Side-chain swaps in a nanobody against a GIY-YIG nuclease family protein

The target is a GIY-YIG nuclease family protein from Phenylobacterium, possibly just one domain of it.

Target sequence: MQDFIELLGASGAAYRFRRRLTGTPHLPAAGNYVLVQETASGFKVLTVGASLDLSTLRPPSAARTGRRQSHLFTRLNIARAARTAEHEDLAANYQAARLVTDDA

Starting nanobody: QVQLQESGGGLVQPGGSLRLSCAASGSSISNYDAGWYRQAPGKQREPVAISLADGSTTYAEPVKGRFTISRDNAQNKVYLQMNSLKPEDTAVYYCWLLRELTHDLSWGQGTQVTVSS

Folding the sequences together gives this model.
């Protein structure tokens, strides 16, 4: 399992996310996040989100036997304009993903 | 175990400048995310500036263009250059470090910044 992933937005810009470990603290800061699910060849983006406080996010539980594991990845981004722009850019590239935001 | 000591706070007039310093001991800062939070009286602690271990930075909107976070790996320090200070910037400023892989979070004790005519 990778500690970091890089996702492209629809613009072609690259965004780097760090894996949120279960049972460890996260800084109480705003940022972007993704929920991904492991696949045979990599991962699938399930959720694209933005949060005013990434520390409130809970990493997914361990998958049951025979189920694919999901992972939460976060990116610190405390400037609202940049956080919103990056969220929209990612959302445009991952149109099948659930979109979540608490910025407005 | 990383220990942090802030310095550089003080009283300054509006429009003035201060440079905050955060000295780290016990480990190299190169594998850490680093940043500054501030807390004004009666308000919640808020993030100000973040320097990620990968070299990127992010700033809160009220300080963008006025504050600059930087590092000095040789001296194991993190800085916050604060220009064009406003009364709204009055707060206790806290340095923090987060070790990327172990998620060890360390905070300083804070340094007071007061911007007043």
């Amino acid at each position: 399992m990778q500690d970091f992933i890089e996702l492209l937005g629809a613009s072609g810009a690259a965004y780097r996310f760090r894996r949120r470990l279960t049972g460890t603290p996260h800084l109480p800061a705003a940022g972007n996040y993704v929920l991904v699910q492991e696949t045979a060849s990599g991962f699938k983006v399930l959720t694209v989100g933005a949060s005013l406080d990434l520390s409130t996010l809970r990493p997914p539980s361990a998958a049951r036997t025979g189920r694919r594991q999901s992972h939460l990845f976060t990116r610190l981004n405390i400037a609202r304009a940049a956080r919103t722009a990056e969220h929209e850019d990612l959302a445009a590239n991952y149109q099948a993903a659930r979109l979540v935001t608490d910025d407005a | 175990q990383v220990q942090l000591q802030e310095s550089g706070g003080g009283l300054v007039q509006p429009g003035g400048s201060l440079r905050l310093s955060c000295a780290a001991s016990g480990s190299s800062i190169s594998n850490y995310d680093a940043g500054w939070y501030r807390q004004a009286p009666g308000k919640q602690r808020e993030p100000v500036a973040i320097s990620l271990a990968d070299g990127s930075t992010t700033y809160a909107e009220p300080v963008k263009g006025r504050f600059t976070i930087s590092r000095d790996n040789a001296q194991n320090k993190v800085y916050l250059q604060m220009n064009s200070l406003k009364p709204e910037d009055t707060a206790v400023y806290y340095c923090w470090l987060l070790r990327e892989l172990t998620h060890d979070l360390s905070w300083g004790q804070g340094t007071q910044v007061t911007v007043s005519s």

Residues are numbered sequentially along each chain, not by an antibody scheme. Every structure and outcome here is computed, and none is measured.

The starting design sits on the target using all three CDR loops and some framework. Asp33 in CDR1 and Asp54 in CDR2 form salt bridges with target Arg18 and Arg16, respectively. The nanobody's Pro47, Ile50, Leu52 and Thr58 cover target residues Leu76 to Ile78. Its Trp96, Leu105 and Trp107 gather around target Leu27, while Tyr37 hydrogen-bonds to the backbone of target Pro28. From CDR3, Glu100, Leu101 and His103 reach target Phe4, Asp3, Leu21 and Thr24. This is the first working design, and each swap is made on the best design so far.

1. Changing glutamate 100 to leucine and histidine 103 to serine, both in CDR3, is predicted to be neutral. Leucine rests on target Phe4 as glutamate did. Serine gives up histidine's packing against target Leu21 and Thr24 but hydrogen-bonds to Arg18, perhaps an even trade. Neither swap is kept.

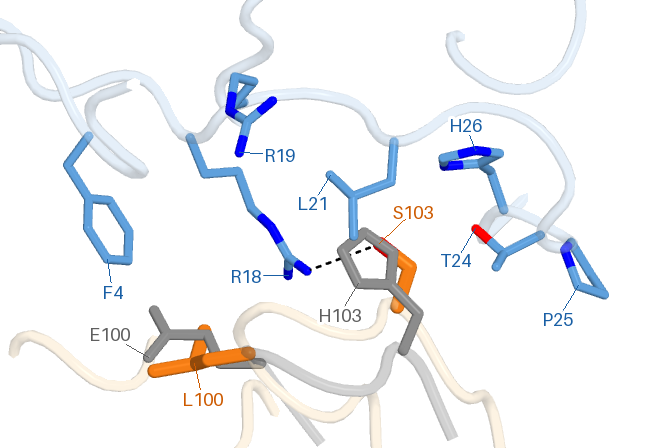
Glutamate 100 to leucine and histidine 103 to serine near target Phe4, Arg18, Leu21 and Thr24, with old side chains gray, new ones orange and target residues blue. The close-ups each come from a single predicted structure, whose polar contacts are dashed; the discussion ignores those that don't recur across predictions.

2. Swapping leucine 52 to tryptophan and tyrosine 59 to glutamate in CDR2 is expected to hurt. Leu52 lay against target Leu76, and Tyr59 only grazed target Ile78 and Ala79. The variant cannot be placed reliably, and this pair alone cannot show which swap is responsible.

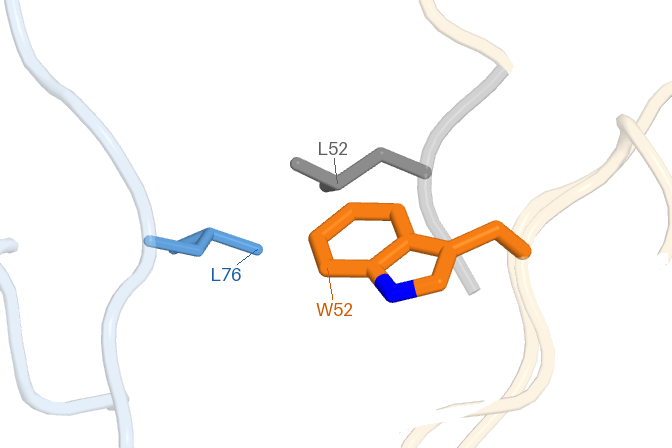
Leucine 52 to tryptophan beside target Leu76.

3. Isoleucine 50 to lysine, also in CDR2, is predicted to diminish binding. Isoleucine nestled against target Leu76 and Ile78, whereas the lysine variant has no dependable binding position. A charge probably suits this greasy patch poorly.

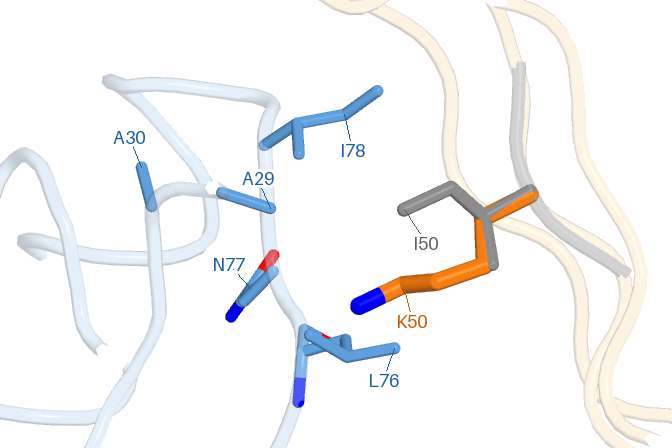
Isoleucine 50 to lysine, laid onto the earlier pose, near target Leu76 and Ile78.

4. In CDR3, leucine 98 to tryptophan is predicted to boost binding. Leucine hardly reached target Arg18. Tryptophan lies against target Arg18 and His26, and its backbone hydrogen-bonds to the arginine. The broad ring plausibly fills space that leucine left open. This becomes the working design.

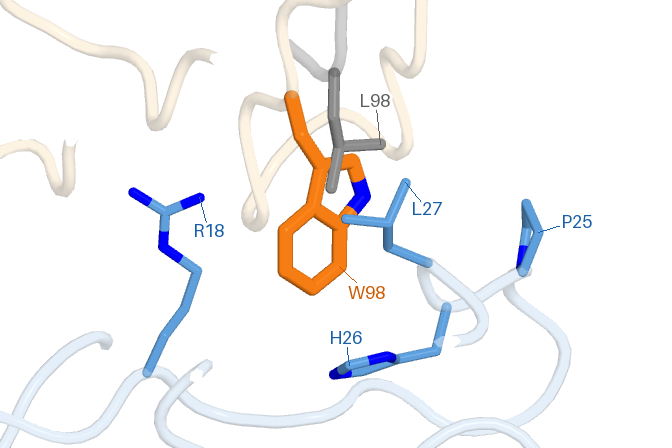
Leucine 98 to tryptophan near target Arg18 and His26.

5. Histidine 103 to glutamine is predicted to be strongly deleterious. Histidine leaned on target Leu21, and with glutamine the complex is too uncertain to read contacts from, so the cause is unclear.

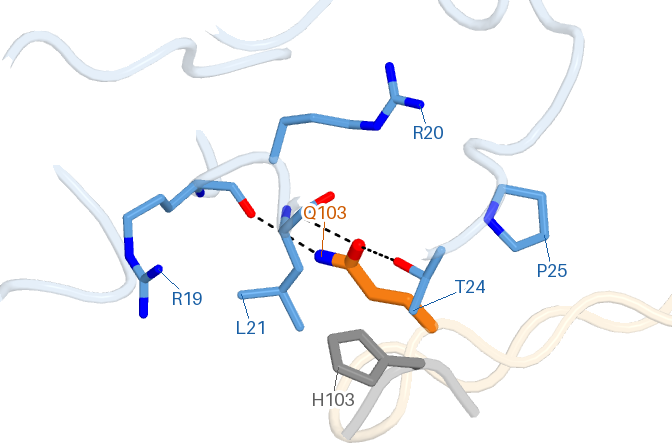
Histidine 103 to glutamine near target Leu21 and Thr24.

6. Alanine 53 to threonine in CDR2 is expected to hurt. Alanine just brushed target Arg16. Threonine makes no consistent contact, and the nanobody's Thr58 loses its packing against target Asn77. The branched side chain may nudge the loop.

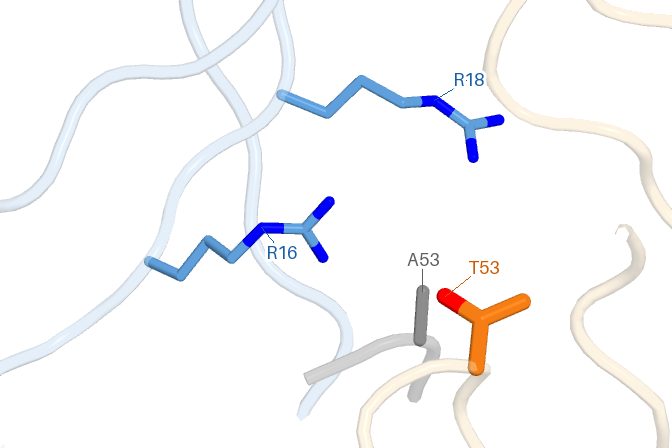
Alanine 53 to threonine near target Arg16 and Arg18.

7. Together, tryptophan 96 to valine and histidine 103 to serine in CDR3 are predicted to boost binding greatly. Valine keeps the contact with target Leu27, and position 103 moves from target Leu21 to Thr24. The nanobody's Trp98 gains a hydrogen bond to the backbone of target Pro25, Asp54 pairs with target Arg16, and Glu61 meets target Ala79, while Leu52, Thr58 and Leu105 lose some packing. Smaller side chains may let the loop settle differently, though this comparison credits neither swap alone. Both enter the working design.

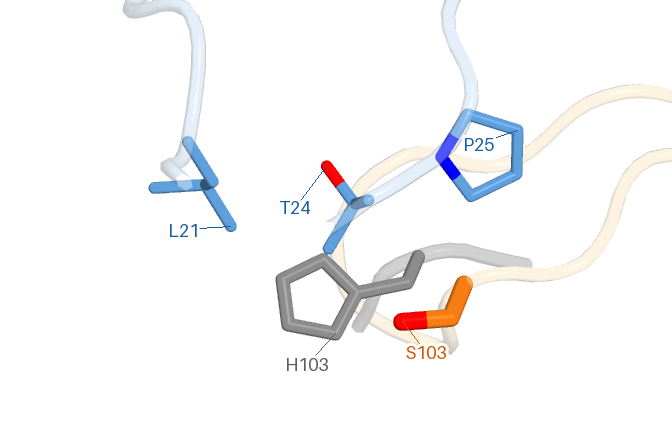
Histidine 103 to serine near target Leu21, Thr24 and Pro25.

8. Serine 103 to isoleucine is expected to hurt badly. Serine sat against target Thr24, but isoleucine only skims Thr24 and Pro25. The nanobody's Trp98 loses target Arg18, and Glu100 switches its salt bridge from target Arg20 to Arg18, suggesting a shifted loop.

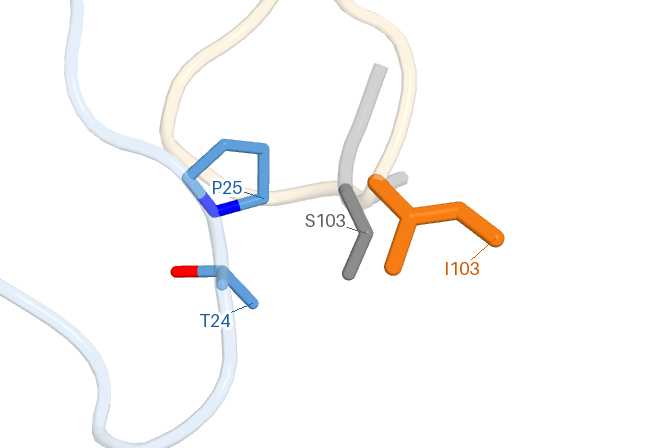
Serine 103 to isoleucine beside target Thr24 and Pro25.

9. Tryptophan 98 to asparagine is predicted to diminish binding. The ring spanned target Arg18, His26, Leu27 and Leu76 and hydrogen-bonded to the Pro25 backbone. Asparagine, apparently too small, retains only Leu27. The nanobody's Glu100 also leaves target Arg20 and Leu21 for Phe4.

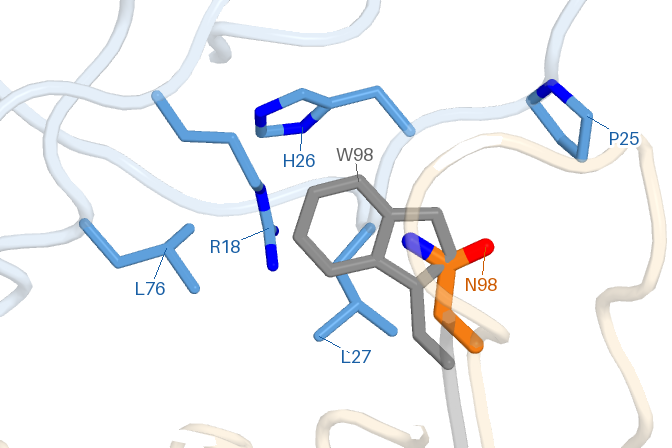
Tryptophan 98 to asparagine among target Arg18, His26, Leu27 and Leu76.

10. Serine 103 to valine is predicted to be highly deleterious. Valine touches target Pro25 instead of Thr24, and the nanobody's Trp98 loses both its packing on target Arg18 and its hydrogen bond to Pro25. Even a small hydrophobic group seems to unsettle the loop.

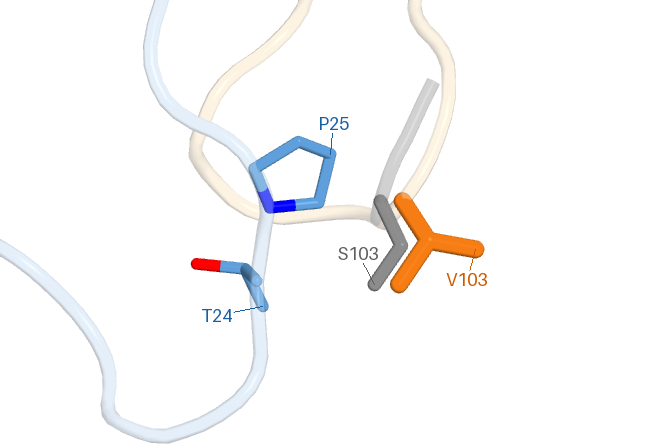
Serine 103 to valine beside target Thr24 and Pro25.

11. With serine 103 to leucine, binding is predicted to diminish sharply. Leucine keeps target Thr24 and adds Pro25, yet Trp98 loses its contacts with target Arg18 and His26 and its Pro25 hydrogen bond. Local packing appears to come at the tryptophan's expense.

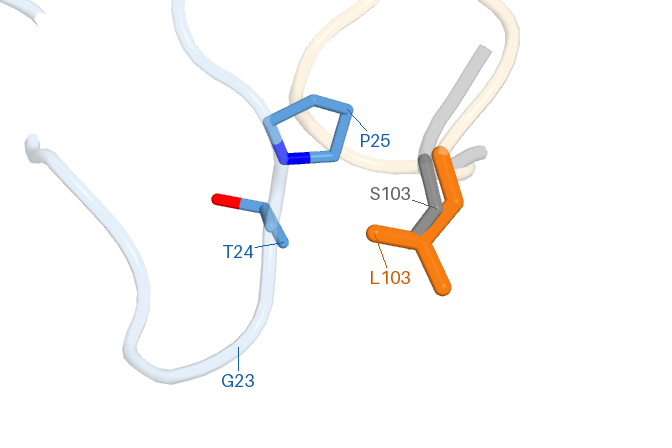
Serine 103 to leucine beside target Thr24 and Pro25.

12. Serine 103 to glutamine is predicted to be beneficial. Where serine simply lay against target Thr24, glutamine packs against Leu21 and Thr24 and hydrogen-bonds to Thr24 and the backbones of Arg19 and Leu21. Its long arm and amide tip seem suited to these polar groups. The nanobody's Glu100 trades target Arg20 and Leu21 for Phe4 and a salt bridge with Arg16. This becomes the working design. It differs from design 5 only at position 96, so glutamine apparently needs the change from tryptophan to valine there.

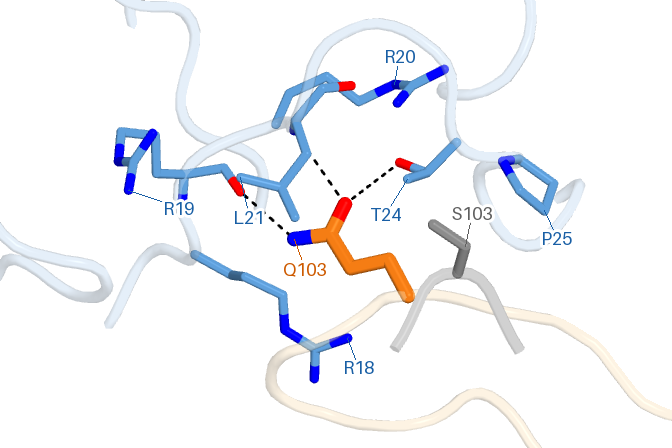
Serine 103 to glutamine near target Arg19, Leu21 and Thr24, with the old binder laid onto the new pose.

13. Tryptophan 98 to glutamate is expected to hurt. Glutamate forms salt bridges with target Arg18 and Arg20 and still touches Leu27, but forfeits His26, Leu76 and the Pro25 hydrogen bond. Charge pairing seems a poor replacement for the ring's broad coverage.

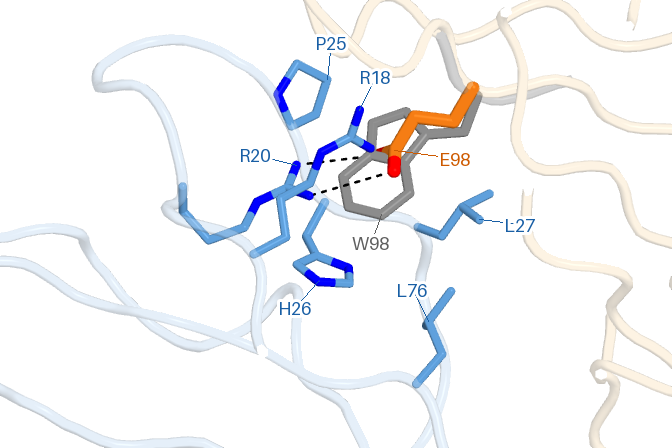
Tryptophan 98 to glutamate near target Arg18, Arg20 and Leu27.

14. Tryptophan 98 to phenylalanine is predicted to diminish binding greatly. The smaller ring covers target Pro25, His26 and Leu27, but misses Arg18 and Leu76 and has no NH to offer the Pro25 backbone. The nanobody's Glu100 changes partners, and Gln103 loses its bond to target Arg19. The contacts do not clearly explain why this fares worse than glutamate.

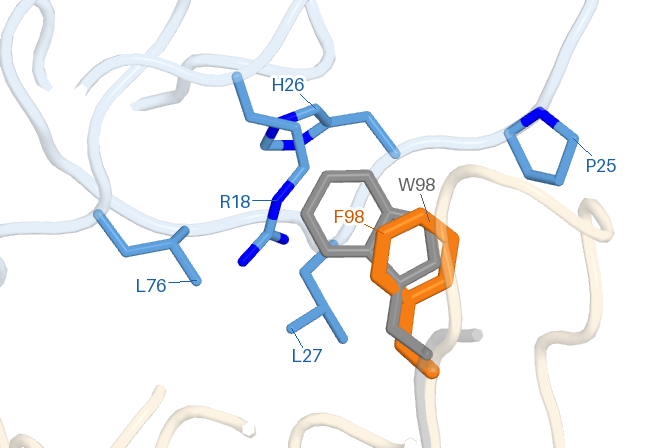
Tryptophan 98 to phenylalanine among target Arg18, Pro25, His26, Leu27 and Leu76.

15. In CDR1, aspartate 33 to methionine is predicted to be strongly deleterious. The salt bridge with target Arg18 gives way to packing against target Leu76, which Trp98 no longer touches, and Gln103 stops packing against target Thr24. Methionine probably both removes a useful charge pair and competes with the tryptophan.

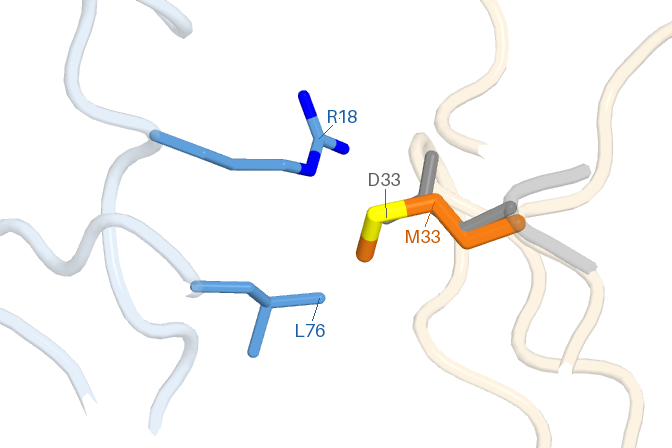
Aspartate 33 to methionine near target Arg18 and Leu76.

16. Tyrosine 59 to aspartate is predicted to be neutral. Both side chains merely graze target Ile78 and Ala79, as fits a position at the rim. The working design keeps tyrosine.

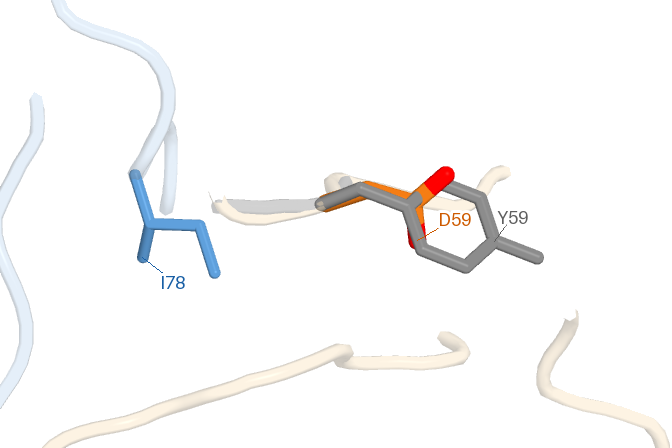
Tyrosine 59 to aspartate near target Ile78.

17. Leucine 52 to tryptophan, this time alone, is expected to hurt severely. Leucine now only brushes target Leu76, yet tryptophan leaves no trustworthy placement of the nanobody, echoing design 2. There may be no room for the ring.

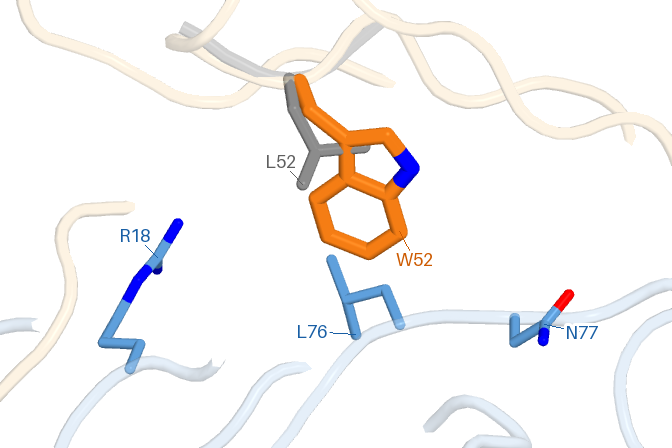
Leucine 52 to tryptophan, laid onto the earlier pose, near target Arg18, Leu76 and Asn77.

18. For leucine 105 to methionine in CDR3, the predicted effect is neutral. Methionine adds target His26 and Pro28 to leucine's contacts with Pro25 and Leu27. However, Trp98 loses its bond to target Pro25 and Gln103 releases target Thr24, perhaps cancelling the gain. Leucine stays.

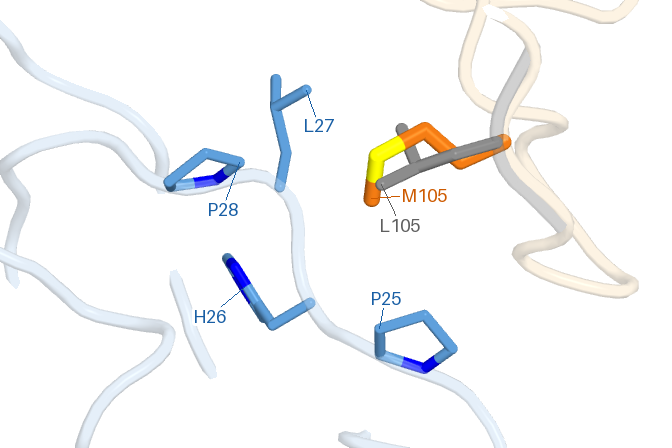
Leucine 105 to methionine along target Pro25, His26, Leu27 and Pro28.

The best overall is design 12, carrying tryptophan 96 to valine, leucine 98 to tryptophan and histidine 103 to glutamine. Its interface is modelled with confidence, and it is predicted to bind far better than the starting design.

Final nanobody: QVQLQESGGGLVQPGGSLRLSCAASGSSISNYDAGWYRQAPGKQREPVAISLADGSTTYAEPVKGRFTISRDNAQNKVYLQMNSLKPEDTAVYYCVLWRELTQDLSWGQGTQVTVSS

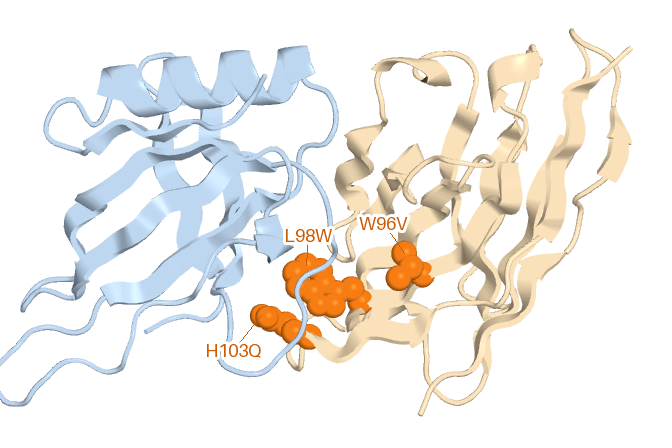
The whole final complex, with the target pale blue, the nanobody pale orange and the side chains that differ from the start as orange spheres.

Against this target, the predictions favor a hydrophobic center bordered by polar contacts. Tryptophan at nanobody position 98 spans target Arg18, His26, Leu27 and Leu76 while bonding to the Pro25 backbone, and no other residue tried matches it. Compact valine at 96 accompanies glutamine at 103, which bonds to target Arg19, Leu21 and Thr24. Position 50 favors hydrophobic isoleucine against target Leu76 and Ile78, and position 33 favors aspartate opposite target Arg18. Asp54 and Glu100 pair with target Arg16, though neither is tested alone. Position 59 tolerates aspartate, and 105 tolerates methionine.

The predictions disfavor aliphatic side chains at 103, glutamine there alongside Trp96, lysine at 50, methionine at 33, tryptophan at 52 and threonine at 53. They also warn against gaining contacts at one position while loosening those of Trp98.